# Fitting a minibinder to the loops and helices of an ASCH domain protein

Charged side chains are content in water, so a binder that covers them must offer something in return. That is the problem on this ASCH domain-containing protein, where acidic and basic residues lie among leucines, aromatic rings and stretches of exposed backbone.

The target sequence: MLTEKPIIEREKPPKRLRFADPLPELVLSGEKNATWRIDDDKNLQIGDILSLQRMDDTEFGRAEVTGIKDTKFGELTEEDKIGHEKFLSDDDMLRTYSDYYNRAVFLDTSLKIVRFELK

The starting binder, a 92-residue miniprotein: QVTREERIRAIRDPLRAGVDGIEISEEDAESIAREAAARLEAVRAASSDRGAVMVRLDPEIDGRRIPLNVFLFGPKSRPSLFVYDARKKRPP

Computed backbone of the complex, before any changes:
């Protein structure tokens, strides 16, 4: 009974998300409260705390994930687009994400809608 | 209330300051700004809400195609415009 050591649990660090200019300003203005991510390698979950970062790795805010939805670009509903910047056309949208990820992006490409609330 | 000419100026002025170190002439900046403003009006006209909007342009400057994203956001009384070099990729 004398050999056990206490286990100290460490607070899980916030998950980092980067935003290209001018998206941080859209978030801070309250106009953007959703981000669309291809191949979420951070396993974002409702309740996660986010460190919202600029491209130079400086934090501009903290947020909590409030919603998660898996969908495809061609299946985005009008409700899905609330809180996200609007595109002129599907072509503009797909080219924008193709540039972000340096890969071809199509209407049948999967994405995760991540909704968040600033703290 | 923002006029069309105020919107054009808000796009033109950052372009004149330079994009990624590339100098843009007054004539090119004016032409790009007018086209961007027209496309932003089209997005607004097609949208059911007034959230942030963006448009893409691919102007040719000094023989090079420079892809640009132009955003319109902020409060109705004082919207902000931003020109972004689309070549600067967002990490996943």
């Amino acid at each position: 009974m004398l050999t056990e050591k206490p286990i100290i649990e460490r607070e899980k660090p916030p998950k980092r998300l980067r935003f290209a200019d001018p998206l941080p300003e859209l978030v801070l203005s309250g106009e953007k409260n959703a981000t669309w991510r291809i191949d979420d390698d951070k396993n974002l979950q409702i309740g996660d705390i986010l460190s919202l970062q600029r491209m130079d790795d400086t934090e501009f805010g903290r947020a909590e994930v409030t919603g998660i939805k898996d969908t495809k670009f061609g299946e985005l509903t009008e409700e899905d687009k609330i809180g996200h910047e609007k595109f002129l056309s599907d072509d503009d949208m797909l080219r924008t994400y193709s540039d972000y990820y340096n890969r071809a992006v199509f209407l049948d490409t999967s994405l995760k809608i991540v909704r968040f609330e600033l703290k | 209330q923002v006029t069309r000419e105020e919107r054009i100026r808000a796009i033109r002025d950052p372009l004149r300051a330079g994009v990624d170190g590339i100098e843009i002439s007054e004539e090119d900046a004016e032409s790009i700004a007018r086209e961007a403003a027209a496309r932003l009006e089209a997005v607004r006209a097609a949208s059911s809400d007034r959230g942030a909007v963006m448009v893409r342009l691919d102007p040719e400057i000094d023989g090079r195609r420079i892809p640009l994203n132009v955003f319109l956001f902020g409060p109705k009384s004082r919207p902000s415009l931003f020109v972004y070099d689309a070549r600067k990729k967002r990490p996943p």

All structures and binding outcomes here came from computational prediction, with nothing measured. Each step mutated the template, meaning the best design so far, and was compared with it.

## The first strand and its neighbors

The opening step changed the binder's Ala52 to Glu and Phe73 to Arg, for a large predicted loss. Both original residues had rested against the target's Leu26, and Ala52 also made a backbone hydrogen bond with target Lys86. Putting charges beside a leucine may have been costly, but the variant could not be placed reliably enough to tell.

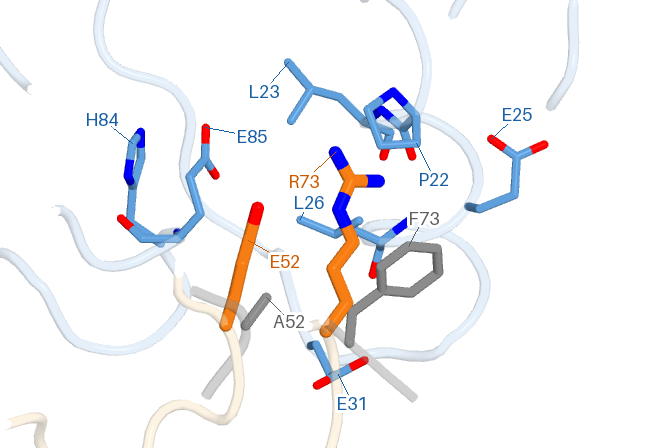
Ala52 to Glu and Phe73 to Arg, laid onto the earlier pose near target Pro22, Leu26 and Glu85, with old side chains gray, new ones orange and target residues blue. In every panel, a dashed line is a polar contact in that particular model; the description keeps to bonds found in a majority of the models.

Val53 to Leu with Met54 to Gln, both in the binder's first strand, outperformed the template in silico. Leu53 lay against target Lys86, as valine had. Gln54 kept methionine's backbone bond to Lys86 and its contact with Phe87, and added a hydrogen bond to target Tyr100. An amide suits a tyrosine hydroxyl, though either mutation could have supplied the gain. Both were carried forward.

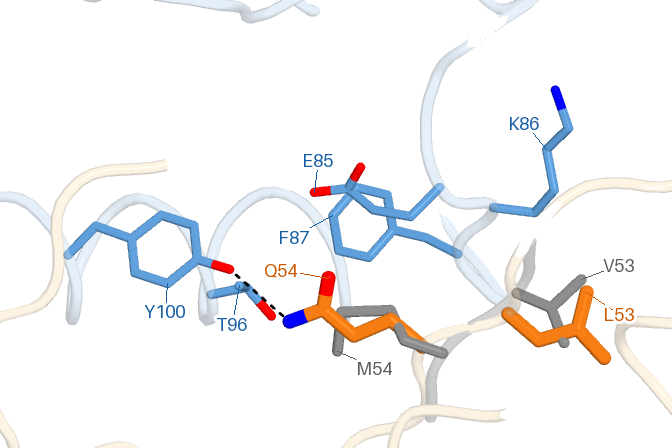
Val53 to Leu and Met54 to Gln beside target Lys86, Phe87 and Tyr100.

## The third strand, the tail and the patch around Pro22

Next came Tyr84 to Trp and Arg90 to Glu, which underperformed in silico. On the third strand, Trp84 reached the target's Ala20 and Asp21, where tyrosine had only grazed Tyr100. In the binder's tail, Arg90 had touched Ala20 and hydrogen-bonded to the Asp21 backbone, whereas Glu90 lay against target Met55. Losing that bond may have outweighed the bigger ring.

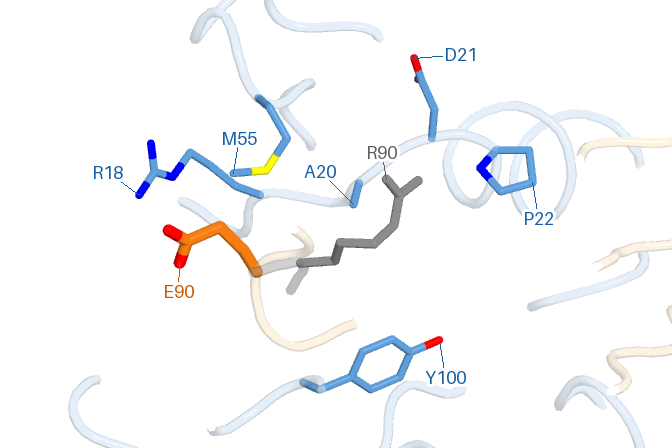
Arg90 to Glu near target Ala20, Asp21 and Met55.

A large predicted loss followed Ala52 to Glu with Pro91 to Trp. Glu52 kept its backbone bond but sat close to the target's Glu31, a likely source of repulsion. In the tail, Trp91 traded proline's contact with target Phe19 for Arg37. Either change could have been responsible.

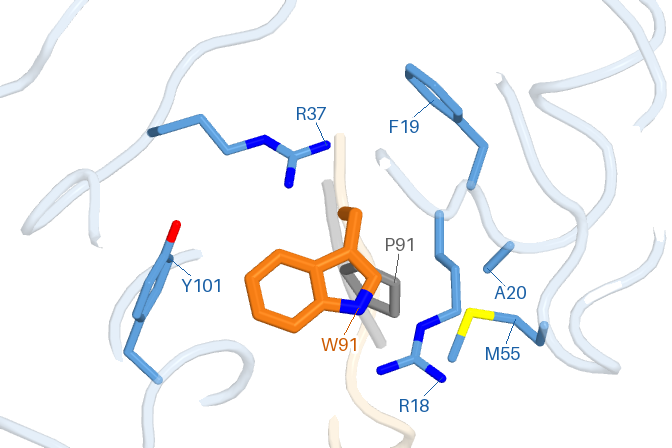
Pro91 to Trp among target Arg18, Phe19, Arg37 and Met55.

Ala42 to Trp and Phe82 to Asp also fell far below the template in silico. Alanine, in the second helix, had only brushed target Leu88, and tryptophan found no lasting contact. On the third strand, Phe82 had covered target Asp21 and Pro22, and aspartate held neither, plausibly because it lacks a flat nonpolar face and repels Asp21.

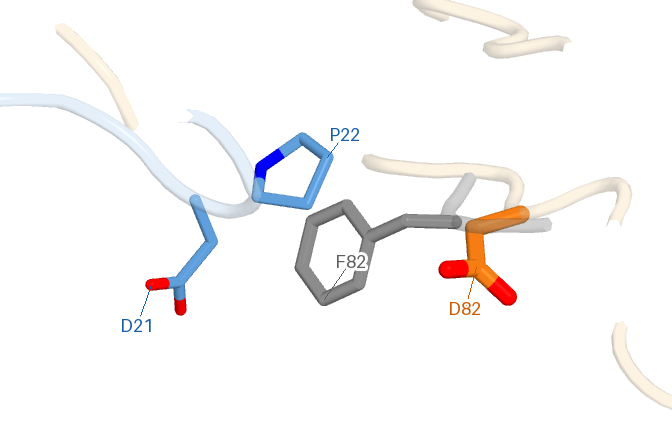
Phe82 to Asp opposite target Asp21 and Pro22.

Ala86 to Ile with Arg90 to Lys left the prediction essentially unchanged. The binder's loop residue 86 went from skimming target Asp99 to contacting Thr96, Asp99 and Tyr100, while Lys90 gave up arginine's hold on Ala20 and Asp21 for Met55. The effects may have cancelled, and the template stayed.

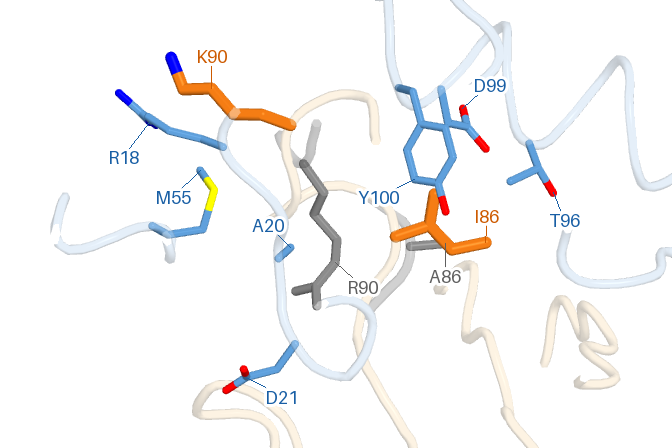
Ala86 to Ile and Arg90 to Lys with target Ala20, Asp21, Met55, Thr96, Asp99 and Tyr100.

## The target's helical faces

Arg39 to Val and Arg56 to Gln produced a large predicted loss. Val39, in the second helix, still touched target Leu88. On the first strand, Arg56 had formed a salt bridge with target Asp99 despite the like charge of nearby Arg95. Gln56 hydrogen-bonded to Arg95 but lost the bridge, which may have been worth more.

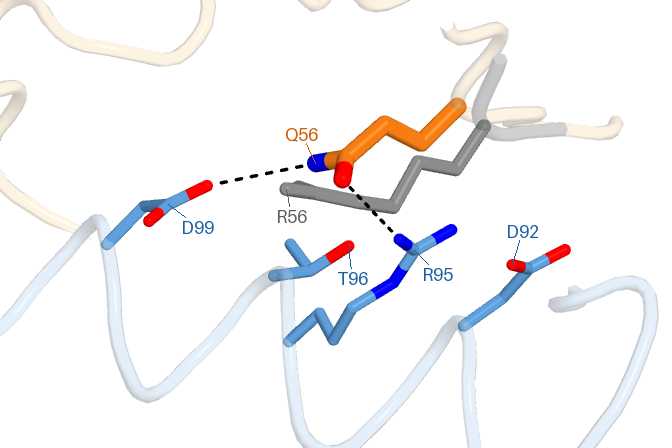
Arg56 to Gln facing target Arg95 and Asp99.

Phe73 to Met, made alone, underperformed by a wide margin in silico. Like the ring it replaced on the second strand, methionine contacted target Pro22 and Leu26, and it also reached Glu25, while binder Phe82 slipped off Asp21. A rigid aromatic face probably fits this patch better than a flexible chain.

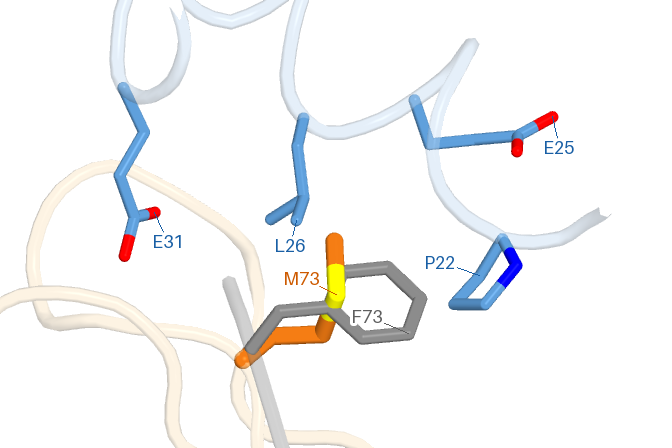
Phe73 to Met against target Pro22, Glu25 and Leu26.

## The rim around Lys86

Changing Asp49 to Pro and Ala52 to Tyr, in the loop before the first strand, brought a large predicted loss. Proline gave up aspartate's salt bridge with target Lys86. Tyr52 spread to target Glu31, Lys32 and His84 and hydrogen-bonded to Glu85, but the binder's second helix lost contacts with Lys86, Phe87 and Leu88. Extra bulk or a stiffer loop may have shifted the binder.

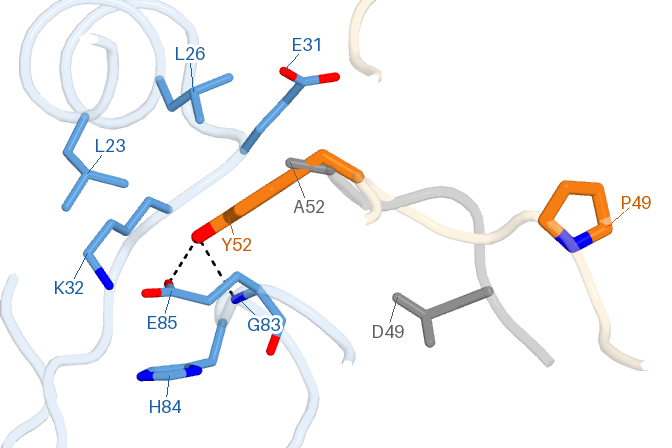
Asp49 to Pro and Ala52 to Tyr, with target Leu26, Glu31, Lys32, His84 and Glu85.

Asp49 to Gln on its own gave a predicted gain. In place of the salt bridge, glutamine hydrogen-bonded to target Glu78 and Lys86 and to the backbone of Glu78 and Ile82, and it leaned on Lys81 and Ile82. A longer, neutral amide can both donate and accept hydrogen bonds, which likely suits this rim of mixed charge. Gln49 joined the template.

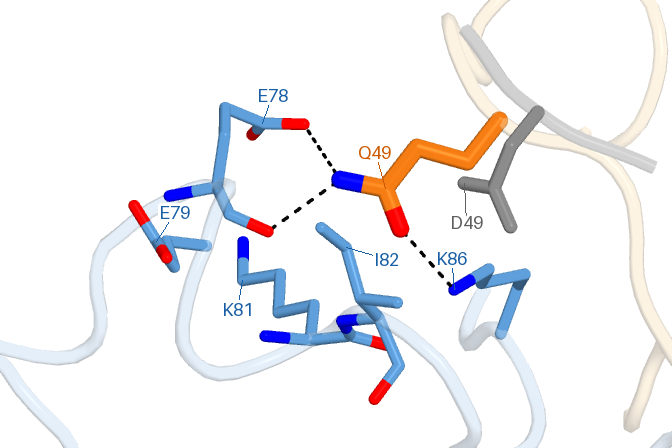
Asp49 to Gln among target Glu78, Lys81, Ile82 and Lys86.

## Around Leu88, Asp99 and Leu26

Arg56 to His with Ala86 to Ser underperformed heavily in silico. His56 sat against the target's Asp92 and Arg95 with no bridge to Asp99. Ser86 hydrogen-bonded to that aspartate, which alanine had merely grazed, but binder Arg90 also let go of Ala20 and Asp21. The hydroxyl was apparently too little compensation.

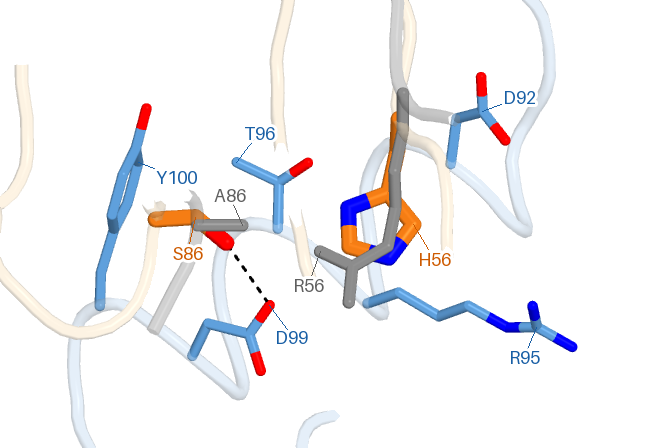
Arg56 to His and Ala86 to Ser near target Asp92, Arg95 and Asp99.

Pro14 to Gln and Arg39 to Lys yielded a predicted gain, and both entered the template. Position 14 had no stable target contact before or after, and Lys39 met target Leu88 as arginine had, so local contacts do not explain the result. Removing a proline may have steadied the first helix. Elsewhere, hydrogen bonds formed from binder Asn69 to target Thr96 and from binder Pro92's backbone to Lys32, and the Gln54 bond to Tyr100 returned after lapsing.

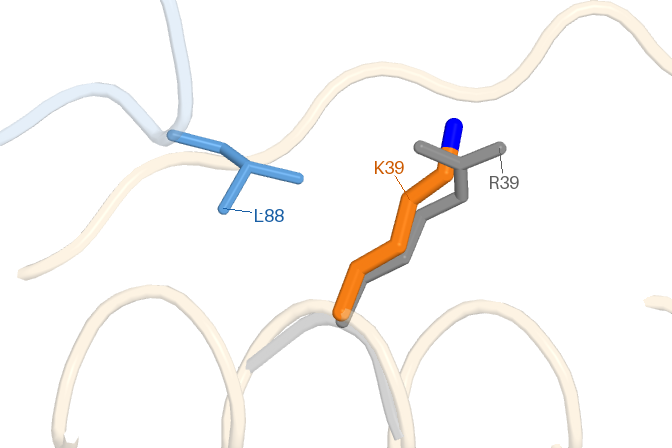
Arg39 to Lys next to target Leu88.

With Phe73 to His and Lys89 to Gln, the predicted loss was large. His73 kept target Leu26 but lost Pro22, consistent with a smaller, more polar ring covering the patch poorly. Gln89 settled on target Ala20, whereas lysine had made only glancing contacts, and binder Arg90 lost its grip there.

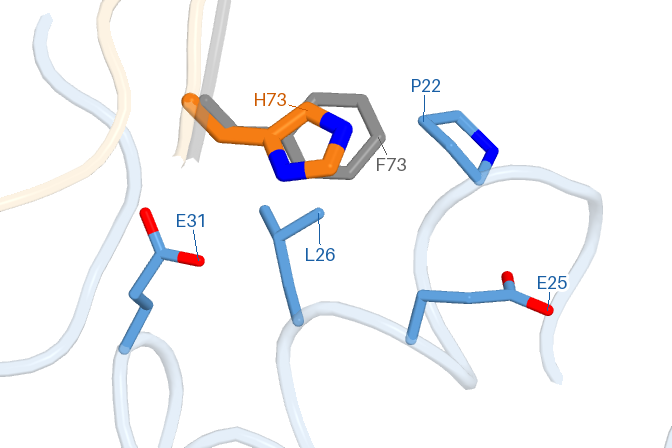
Phe73 to His beside target Pro22 and Leu26.

Arg56 to Glu with Arg90 to Lys likewise underperformed badly in silico. Glu56 bridged to target Arg95 but now faced Asp99 with a like charge. Lys90 lost arginine's bond to the Asp21 backbone and scarcely reached Tyr100. Every replacement of Arg56 broke the Asp99 bridge and accompanied a large loss, though none was tested alone.

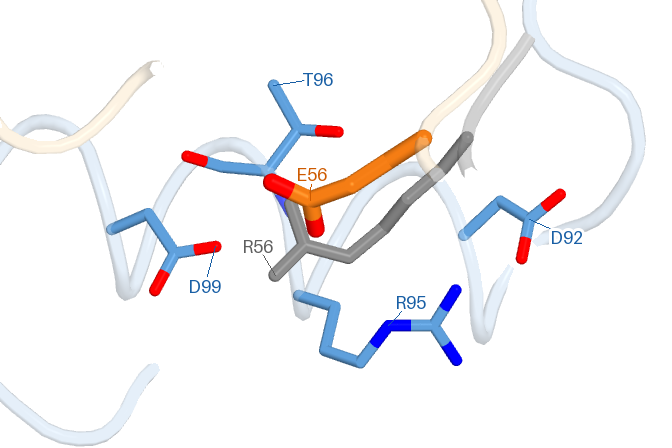
Arg56 to Glu with target Arg95, Thr96 and Asp99.

## The binder's C-terminus

Mutating the binder's Pro92 to Asp led to a predicted loss. Proline had nestled against target Arg37, Tyr97, Tyr100 and Tyr101, with backbone bonds to Lys32 and Thr35. Aspartate left the tyrosines for Leu17, the Arg18 backbone and a salt bridge with Arg37, seemingly a poorer trade.

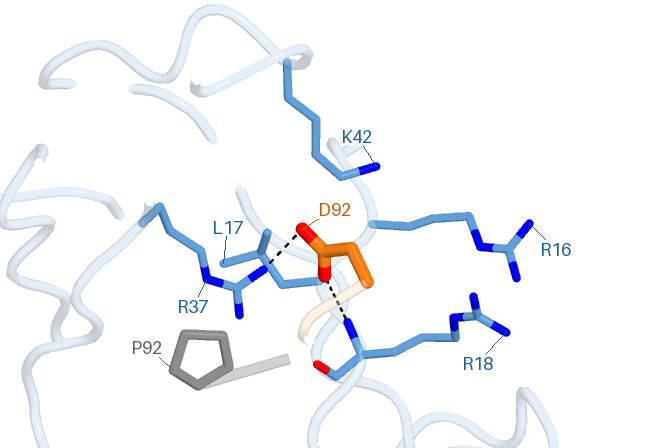
Pro92 to Asp near target Leu17, Arg18 and Arg37, with the old binder laid onto the new pose.

Pro92 to Lys underperformed in silico too. Lysine retained target Thr35, Tyr100 and Tyr101 but lost Lys32, Arg37 and Tyr97. With both charges disfavored, this aromatic niche appears to prefer a compact nonpolar ring.

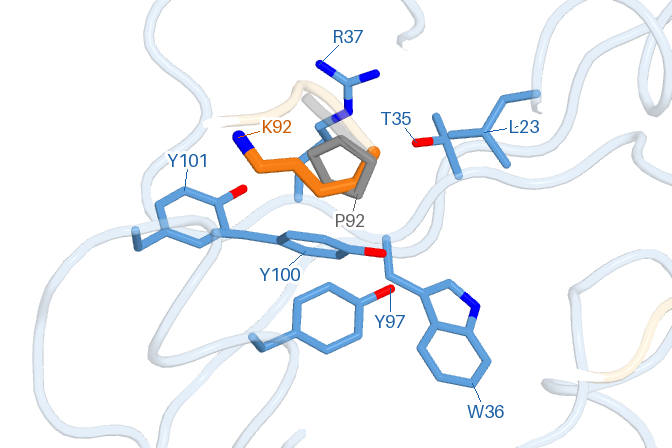
Pro92 to Lys among target Thr35, Arg37, Tyr97, Tyr100 and Tyr101.

## What this target wants

The best design carried Pro14 to Gln, Arg39 to Lys, Asp49 to Gln, Val53 to Leu and Met54 to Gln. It far outperformed the starting binder in silico, with a confidently modelled interface.

Its sequence: QVTREERIRAIRDQLRAGVDGIEISEEDAESIAREAAAKLEAVRAASSQRGALQVRLDPEIDGRRIPLNVFLFGPKSRPSLFVYDARKKRPP

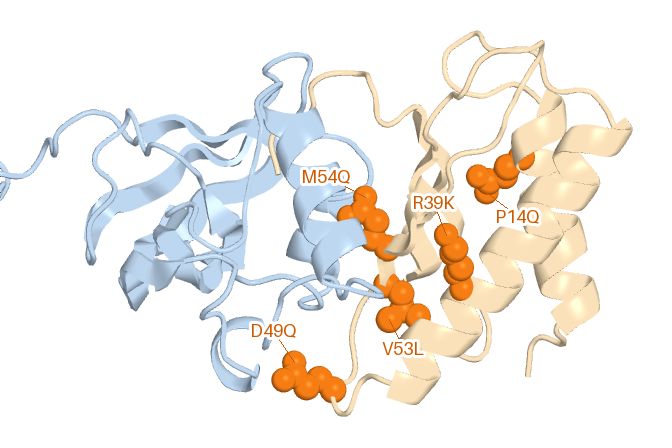
The final complex, with the target pale blue, the binder pale orange and side chains that differ from the start as orange spheres.

The predictions favor a binder whose backbone pairs with target Lys86 through positions 52 and 54, with a small alanine at 52. Around that anchor they favor glutamine at 49 for the mixed-charge rim and the combination of Leu53 and Gln54, while binder Lys39 and Val43 cover target Leu88.

They also favor phenylalanines over the target's Pro22 and Leu26 patch, most clearly at binder position 73, flanked by Phe71 and Phe82. Arginine appears preferred at 56, for target Asp99, and at 90, for the Asp21 backbone. The tail did best ending in prolines, with Pro92 against the target's tyrosines.

The models argue against bulk or negative charge at 52, polar or flexible substitutes for those phenylalanines, and a charged side chain at 92. Additional contacts often failed to improve predicted binding when established ones were lost along the way.